Nanobody mutations at the interface with a YafQ family toxin

The target was a YafQ family toxin from a type II toxin-antitoxin system of Gammaproteobacteria: MAKGSKKNSKGKDAPKRPAELLPRKLDYTSQFARSWERYNKAGRYDLSQIREVCQYLVWRMPLPAQYRDHELAGKPWMGHRELHLDGDFLLVYQRNEEKNLIMLIDIGTHSELFG

The starting nanobody was: QVQLQESGGGLVQPGGSLRLSCAASGFTIGDYFMYWVRQAPEKGLEWVSTIDPGDGKTYYKDSVKGRFTVSRDNAKNTLYLQMNSLKPEDAAQYYCATTDLRGLRLKTYRGQGTQVTVSS

Predicted starting complex, target first:
């Protein structure tokens, strides 16, 4: 006995590929904002690299290999990615494909973020 | 007052060539990532090509590599897309675009587009 209504397929066709939604949205956490402000004041690292990386991420371009972008493992970091900026400086972020969104999570040195 | 204006579209046969231009004003194109994107009927925007600021490294969607070439003329503040060996699947409205990310606030500028039609 079928369940009555197949429930509106909402009239739209098939789910579509995120690659056709450009650019992605960009947002950041309050933790990222605090770390950004601290590093921006200190001036020790060139934060313009983060703006460059965001161009690649929001336009769905392949990231240059130098950034060593990769998925993080382990409980608090499941679903997160990190990439490497100059030195031991890292960006942690998420790609939310359902919302077509890049969420910047934090920046810092390896020990600050994971230590 | 950022403005982008595409031109050079038209009707070509499969295998033909077109050169698109994008005249920019209100900013210096050599200082920004510049993008070509396209939209076929009933589809979303699709990234095609990018040229980065400074030394002008170029990037291409796999399906157009070897056939399309992005370039710019900084003296004319104009971006170009040379399209060779055109295929029916390349038919689309083509746009040039750029993104300003001051303070990580995304602001995108895009022109009105130019139509490329590929048919025999």
């Amino acid at each position: 006995m079928a369940k009555g209504s197949k429930k509106n397929s909402k009239g739209k066709d098939a789910p579509k590929r995120p690659a056709e939604l450009l650019p992605r949205k960009l947002d950041y956490t309050s933790q990222f904002a605090r770390s950004w402000e601290r590093y921006n004041k200190a001036g020790r690292y060139d934060l313009s690299q983060i703006r460059e990386v965001c161009q690649y991420l929001v336009w769905r371009m392949p990231l240059p290999a130098q950034y060593r972008d990769h998925e993080l493992a382990g409980k608090p970091w499941m679903g997160h990615r990190e990439l490497h900026l100059d030195g031991d400086f890292l960006l942690v972020y998420q790609r939310n494909e359902e919302k077509n969104l890049i969420m910047l999570i934090d920046i810092g040195t390896h020990s600050e973020l994971f230590g | 007052q950022v403005q982008l204006q595409e031109s050079g579209g038209g009707l070509v046969q499969p295998g033909g060539s077109l050169r698109l231009s994008c005249a920019a004003s209100g900013f210096t194109i050599g200082d920004y990532f510049m993008y070509w994107v396209r939209q076929a009927p009933e589809k979303g925007l699709e990234w095609v090509s990018t040229i980065d600021p400074g030394d002008g490294k170029t990037y291409y969607k796999d399906s157009v590599k070897g056939r399309f070439t992005v370039s710019r003329d900084n003296a004319k503040n104009t971006l170009y897309l040379q399209m060779n060996s055109l295929k029916p699947e390349d038919a689309a409205q083509y746009y040039c675009a750029t993104t300003d990310l001051r303070g990580l606030r995304l602001k995108t500028y895009r022109g009105q587009g130019t139509q490329v039609t590929v048919s025999s």

The site centred on the toxin helix carrying Glu52, Gln55, Tyr56 and Trp59, flanked by loop residues Pro23 and Met61 and an aromatic patch of Tyr28, Phe32 and Trp36. Numbering is sequential along each chain, and every mutation was in the nanobody. All structures and binding effects were predicted by evaluating modelled interfaces, not measured.

The first candidate combined F33E, Y59A and L106V. Phe33 had touched the toxin's Gln55, Tyr59 its Tyr56 and Met61, and Leu106 its Pro23. Predicted affinity decreased sharply. No reliable binding pose emerged, perhaps because so much hydrophobic surface went at once.

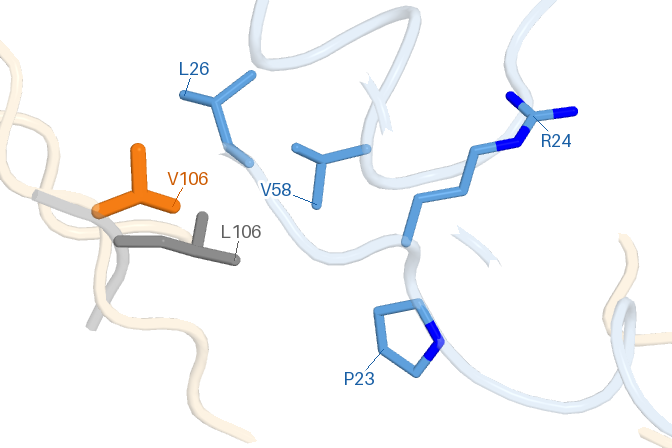
L106V near toxin Pro23 and Val58, with the old side chain gray, the new one orange and target residues blue. In every panel, a dashed line is a polar contact in that particular model; only those that persist from model to model count as bonds in the text.

F33W alone enlarged the CDR1 ring resting on toxin Gln55. This was a better predicted binder and became the current lead. Trp33 reached the toxin's Glu52 and Tyr56 as well, so the broader ring probably covered the helix more fully.

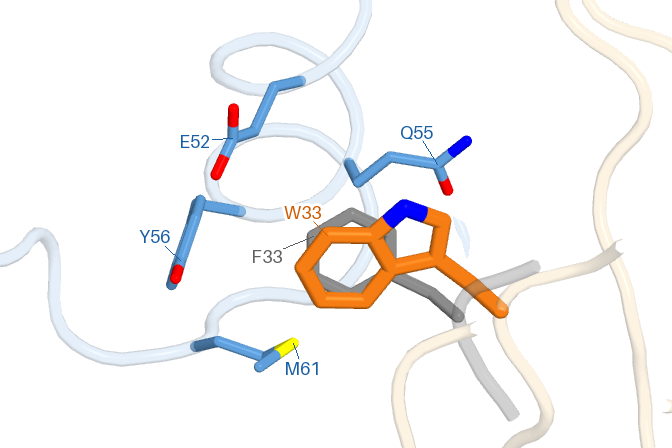
F33W with toxin Glu52, Gln55, Tyr56 and Met61.

L104Y replaced the CDR3 leucine lying against toxin Phe32 and Trp36. Predicted affinity decreased. Tyrosine kept both partners and added the toxin's Tyr28 and Ala33, so the contacts alone did not explain the loss.

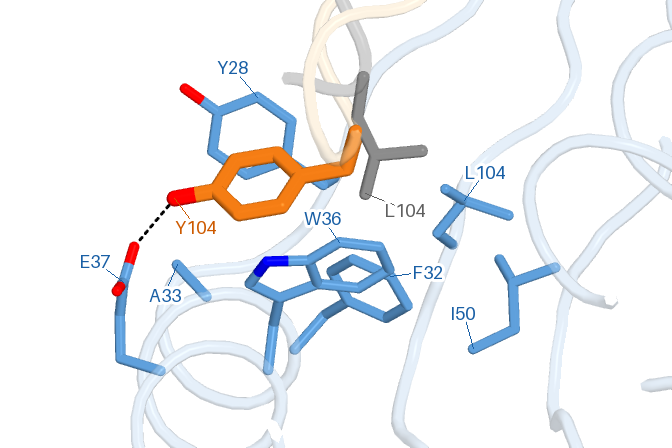
L104Y among toxin Tyr28, Phe32, Ala33 and Trp36.

Next came T99L, L101V and T108S in CDR3. In the current lead, Thr99 hydrogen-bonded to the toxin's Trp59, Leu101 touched its Arg51 and Cys54, and Thr108 its Pro23 and Trp59. The candidate was expected to be a much weaker binder. It could not be placed reliably, possibly reflecting the lost hydroxyl at 99 and shorter side chains elsewhere.

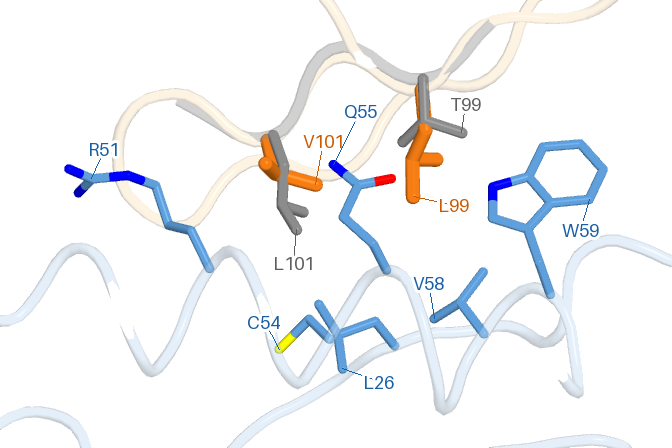
L101V and T99L near toxin Arg51, Cys54 and Trp59.

T99V and L101Y again replaced the partners of toxin Trp59, Arg51 and Cys54. Predicted affinity fell steeply. Val99 touched Trp59 without the hydrogen bond, and Tyr101 left its old partners to bond with toxin Gln55. Either loss could have mattered.

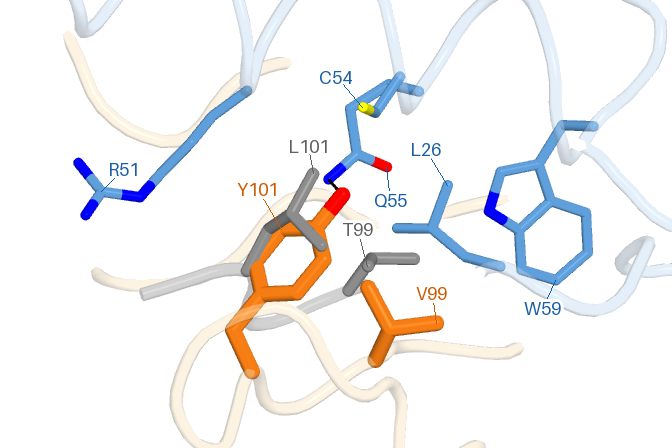
L101Y and T99V with toxin Arg51, Cys54, Gln55 and Trp59.

W33M put a flexible chain where the ring had spanned toxin Glu52, Gln55 and Tyr56. It was a poorer predicted binder. Methionine missed Glu52, suggesting that tryptophan's breadth and rigidity were useful.

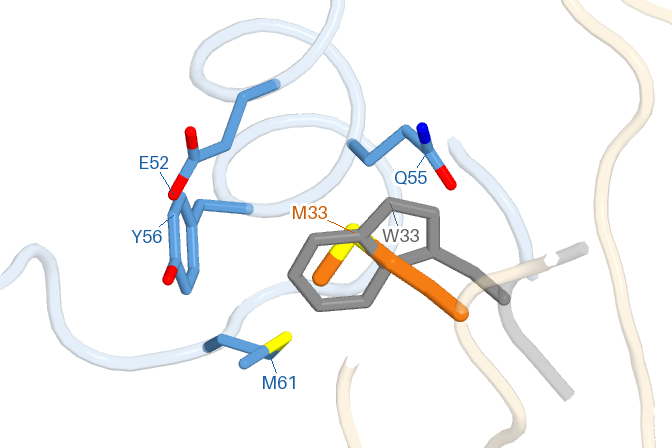
W33M beside toxin Glu52, Gln55 and Tyr56.

W33Y, Y35M and T99H changed that same ring, the threonine bonded to toxin Trp59, and CDR1's Tyr35, which bonded to the toxin's Gln55 and touched its Trp59 and Met61. Predicted affinity decreased. His99 kept the Trp59 bond, but Tyr33 reached only Gln55 and Met35 only Trp59, making thinner packing a plausible cause.

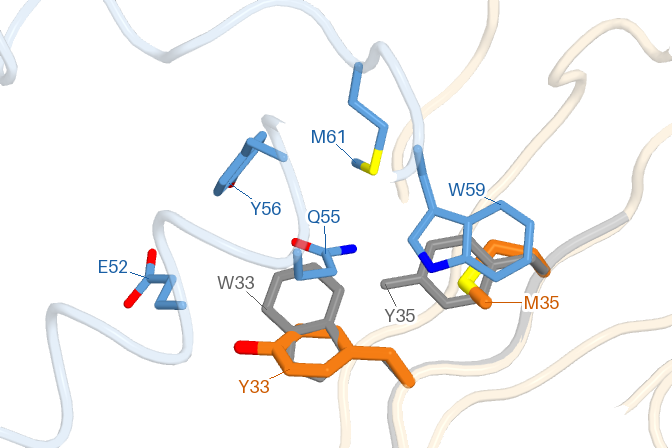
W33Y and Y35M facing toxin Gln55, Tyr56, Trp59 and Met61.

W33H, L101Q and L104V altered two residues on the toxin's central helix and the leucine on its Phe32 and Trp36. Binding was expected to be weaker. His33 and Gln101 hydrogen-bonded to toxin Glu52 and Gln55 respectively, while Val104 moved to toxin Leu26 and Tyr28. The new bonds apparently did not repay the lost packing, and nanobody Asp52 now sat near the like-charged toxin Glu52.

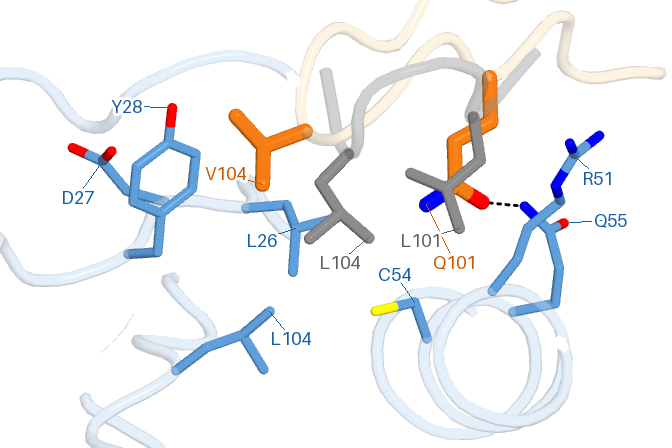
L104V and L101Q with toxin Leu26, Tyr28, Arg51 and Gln55.

R102Y replaced a CDR3 arginine that only grazed toxin Arg51. Predicted affinity was essentially unchanged, and the current lead stayed. Tyrosine found no lasting partner, consistent with a peripheral position.

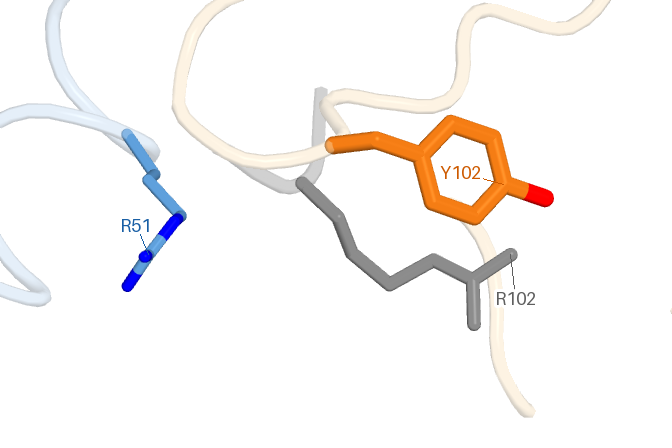
R102Y near toxin Arg51.

T50V and L104P changed a CDR2 contact with toxin Met61 and the leucine on the aromatic patch. The result was a far poorer predicted binder. Val50 still touched Met61, but Pro104 merely brushed toxin Tyr28, and Trp33 and Leu101 lost toxin Tyr56 and Arg51 respectively. Proline may have both vacated the patch and distorted the loop.

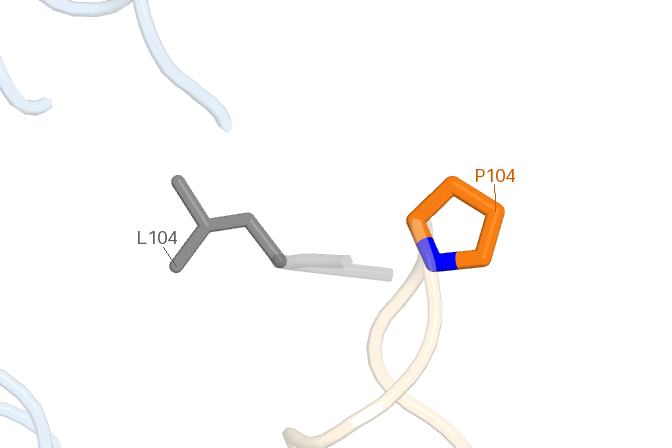
L104P, with the old nanobody laid onto the new pose.

A97S and L104I replaced an alanine against toxin Trp59 and the leucine against toxin Phe32 and Trp36. Predicted affinity went down. Those contacts survived and Ile104 added toxin Tyr28, leaving no obvious explanation, though burying a hydroxyl or moving a side-chain branch can be costly.

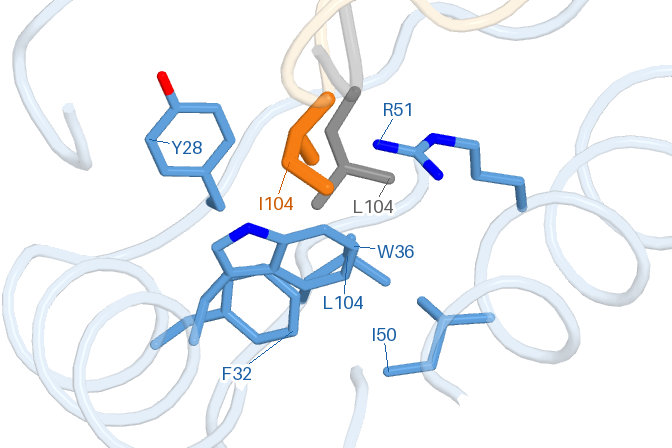
L104I among toxin Tyr28, Phe32 and Trp36.

Y59M and T99S changed the CDR2 tyrosine, by then touching only toxin Met61, and the threonine bonded to toxin Trp59. Predicted affinity increased, and both joined Trp33 in the current lead. Met59 lay against toxin Tyr56, while Ser99 hydrogen-bonded to both toxin Gln55 and Trp59. Trp33, Leu104 and Leu106 also gained contacts, suggesting a closer fit, although neither mutation was tested alone.

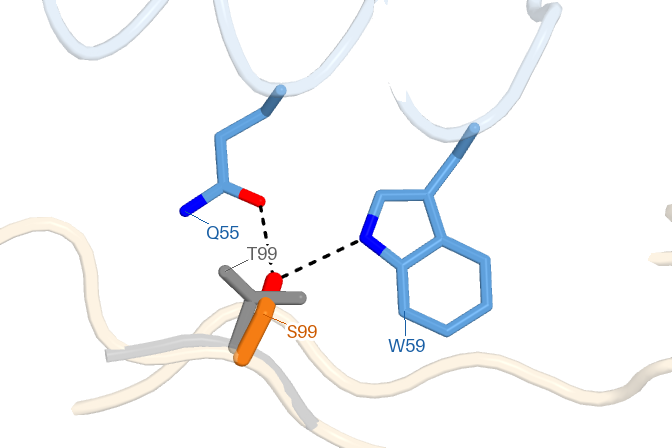
T99S with toxin Gln55 and Trp59.

Y35M and L106I followed. Tyr35 had engaged the toxin's Gln55, Trp59 and Met61, and Leu106 its Pro23, Leu26 and Val58. This candidate was expected to bind much more weakly. Met35 retained only Trp59 and Ile106 lost Pro23, so both replacements probably filled their spaces less well.

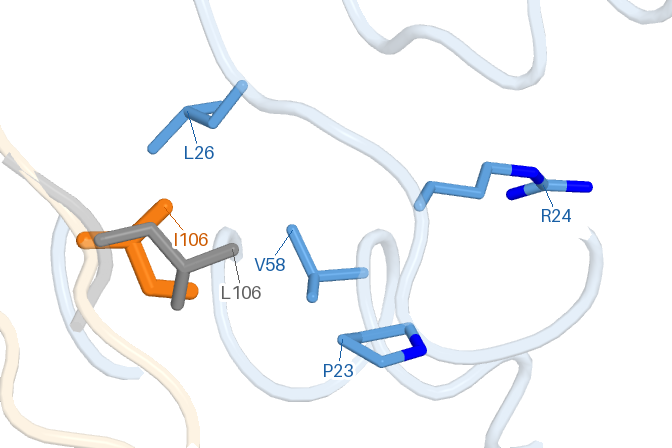
L106I beside toxin Pro23, Leu26 and Val58.

G30S, W33F and S99I changed a glycine with no steady partner, the ring spanning the helix and the serine bonded to toxin Gln55 and Trp59. Predicted affinity decreased greatly. The nanobody shifted, with Phe33 touching only toxin Glu52 and neither Ser30 nor Ile99 holding a contact. Losing broad packing and polar anchoring together was the likely cause.

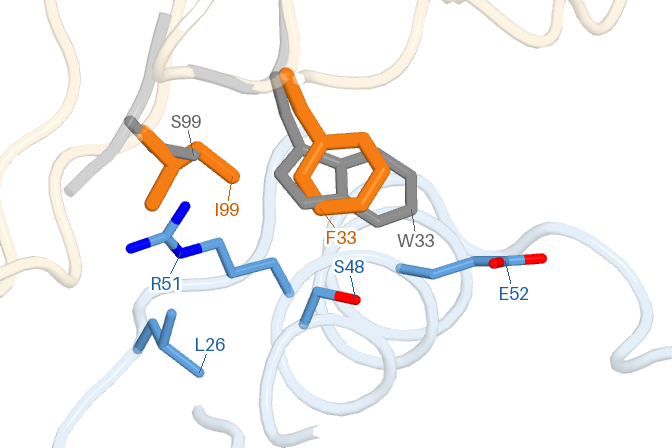
W33F and S99I near toxin Arg51 and Glu52, with the old nanobody laid onto the new pose.

Y35W, T50I and T98S replaced the tyrosine on toxin Gln55, Trp59 and Met61, a threonine on Met61, and another skimming Trp59. This was a much poorer predicted binder. Trp35 kept its neighbours without the hydrogen bond, Ile50 scarcely reached Met61, and Ser98 had no stable contact. The pose moved and Trp33 lost toxin Tyr56 and Met61, suggesting crowding.

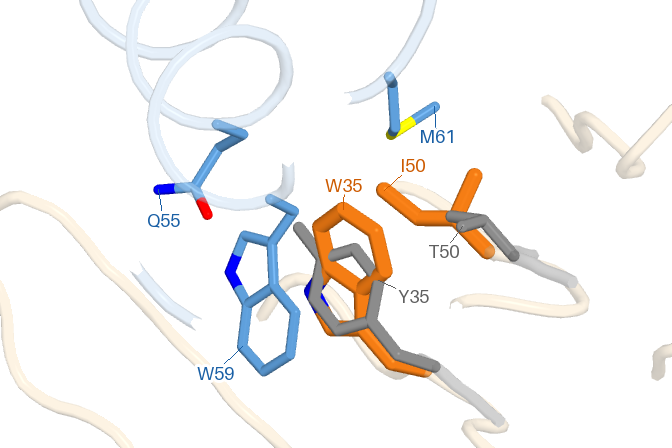
Y35W and T50I with toxin Gln55, Trp59 and Met61.

Y35Q and L104R put flexible polar chains in place of the ring on toxin Trp59 and Met61 and the leucine on the aromatic patch. Predicted affinity decreased. Gln35 preserved the bond to toxin Gln55 but lost Met61, and Arg104 only grazed toxin Tyr28. Keeping that bond apparently could not offset the missing hydrophobic packing.

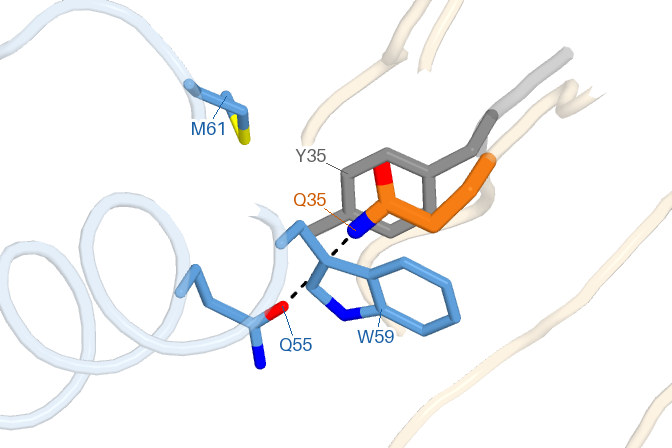
Y35Q facing toxin Gln55, Trp59 and Met61.

Y35F, R102P and T108Y changed the tyrosine bonded to toxin Gln55, an arginine without a lasting contact, and the threonine on toxin Pro23. The candidate was expected to be a stronger binder and became the current lead. Phe35 kept toxin Trp59 and Met61 but lost the bond, while Ser99's backbone gained one to Gln55. Tyr108 lay on Pro23, a common ring-on-proline pairing, and Pro102, still out of contact, may have stiffened CDR3. Their contributions could not be separated.

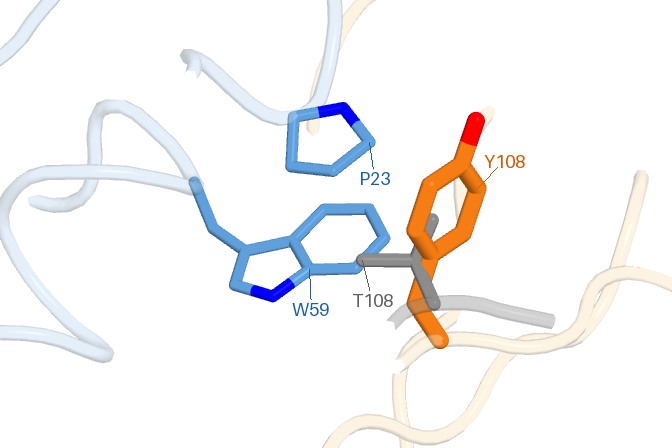
T108Y beside toxin Pro23 and Trp59.

That candidate was the best overall, a far better predicted binder than the start, with a confidently modelled interface. It carried F33W, Y35F, Y59M, T99S, R102P and T108Y: QVQLQESGGGLVQPGGSLRLSCAASGFTIGDYWMFWVRQAPEKGLEWVSTIDPGDGKTMYKDSVKGRFTVSRDNAKNTLYLQMNSLKPEDAAQYYCATSDLPGLRLKYYRGQGTQVTVSS

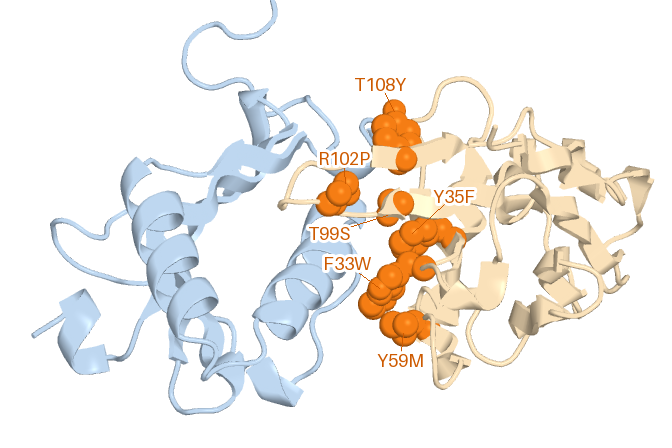
The final complex, with the toxin pale blue, the nanobody pale orange and mutated side chains as orange spheres.

The predictions favored broad hydrophobic coverage of the toxin's helix around a small polar anchor. On the nanobody, that meant tryptophan at 33, the only gain shown in isolation, a phenyl ring at 35 with its hydroxyl dispensable, and serine at 99 bonding to toxin Gln55 and Trp59. Leucine was preferred at 101 against toxin Arg51 and Cys54, at 104 in the aromatic patch, and at 106 against toxin Pro23 and Val58. The nanobody's Val37, Trp47, Thr50, Met59 and Ala97 completed the packing around toxin Trp59 and Met61, Tyr108 covered toxin Pro23, and position 102 tolerated change.

The predictions disfavored smaller residues at 33 and tyrosine at 104. On the less direct evidence of combined mutations, they also argued against aliphatic residues at 99, flexible or oversized ones at 35, and any of the other replacements tried for the CDR3 leucines.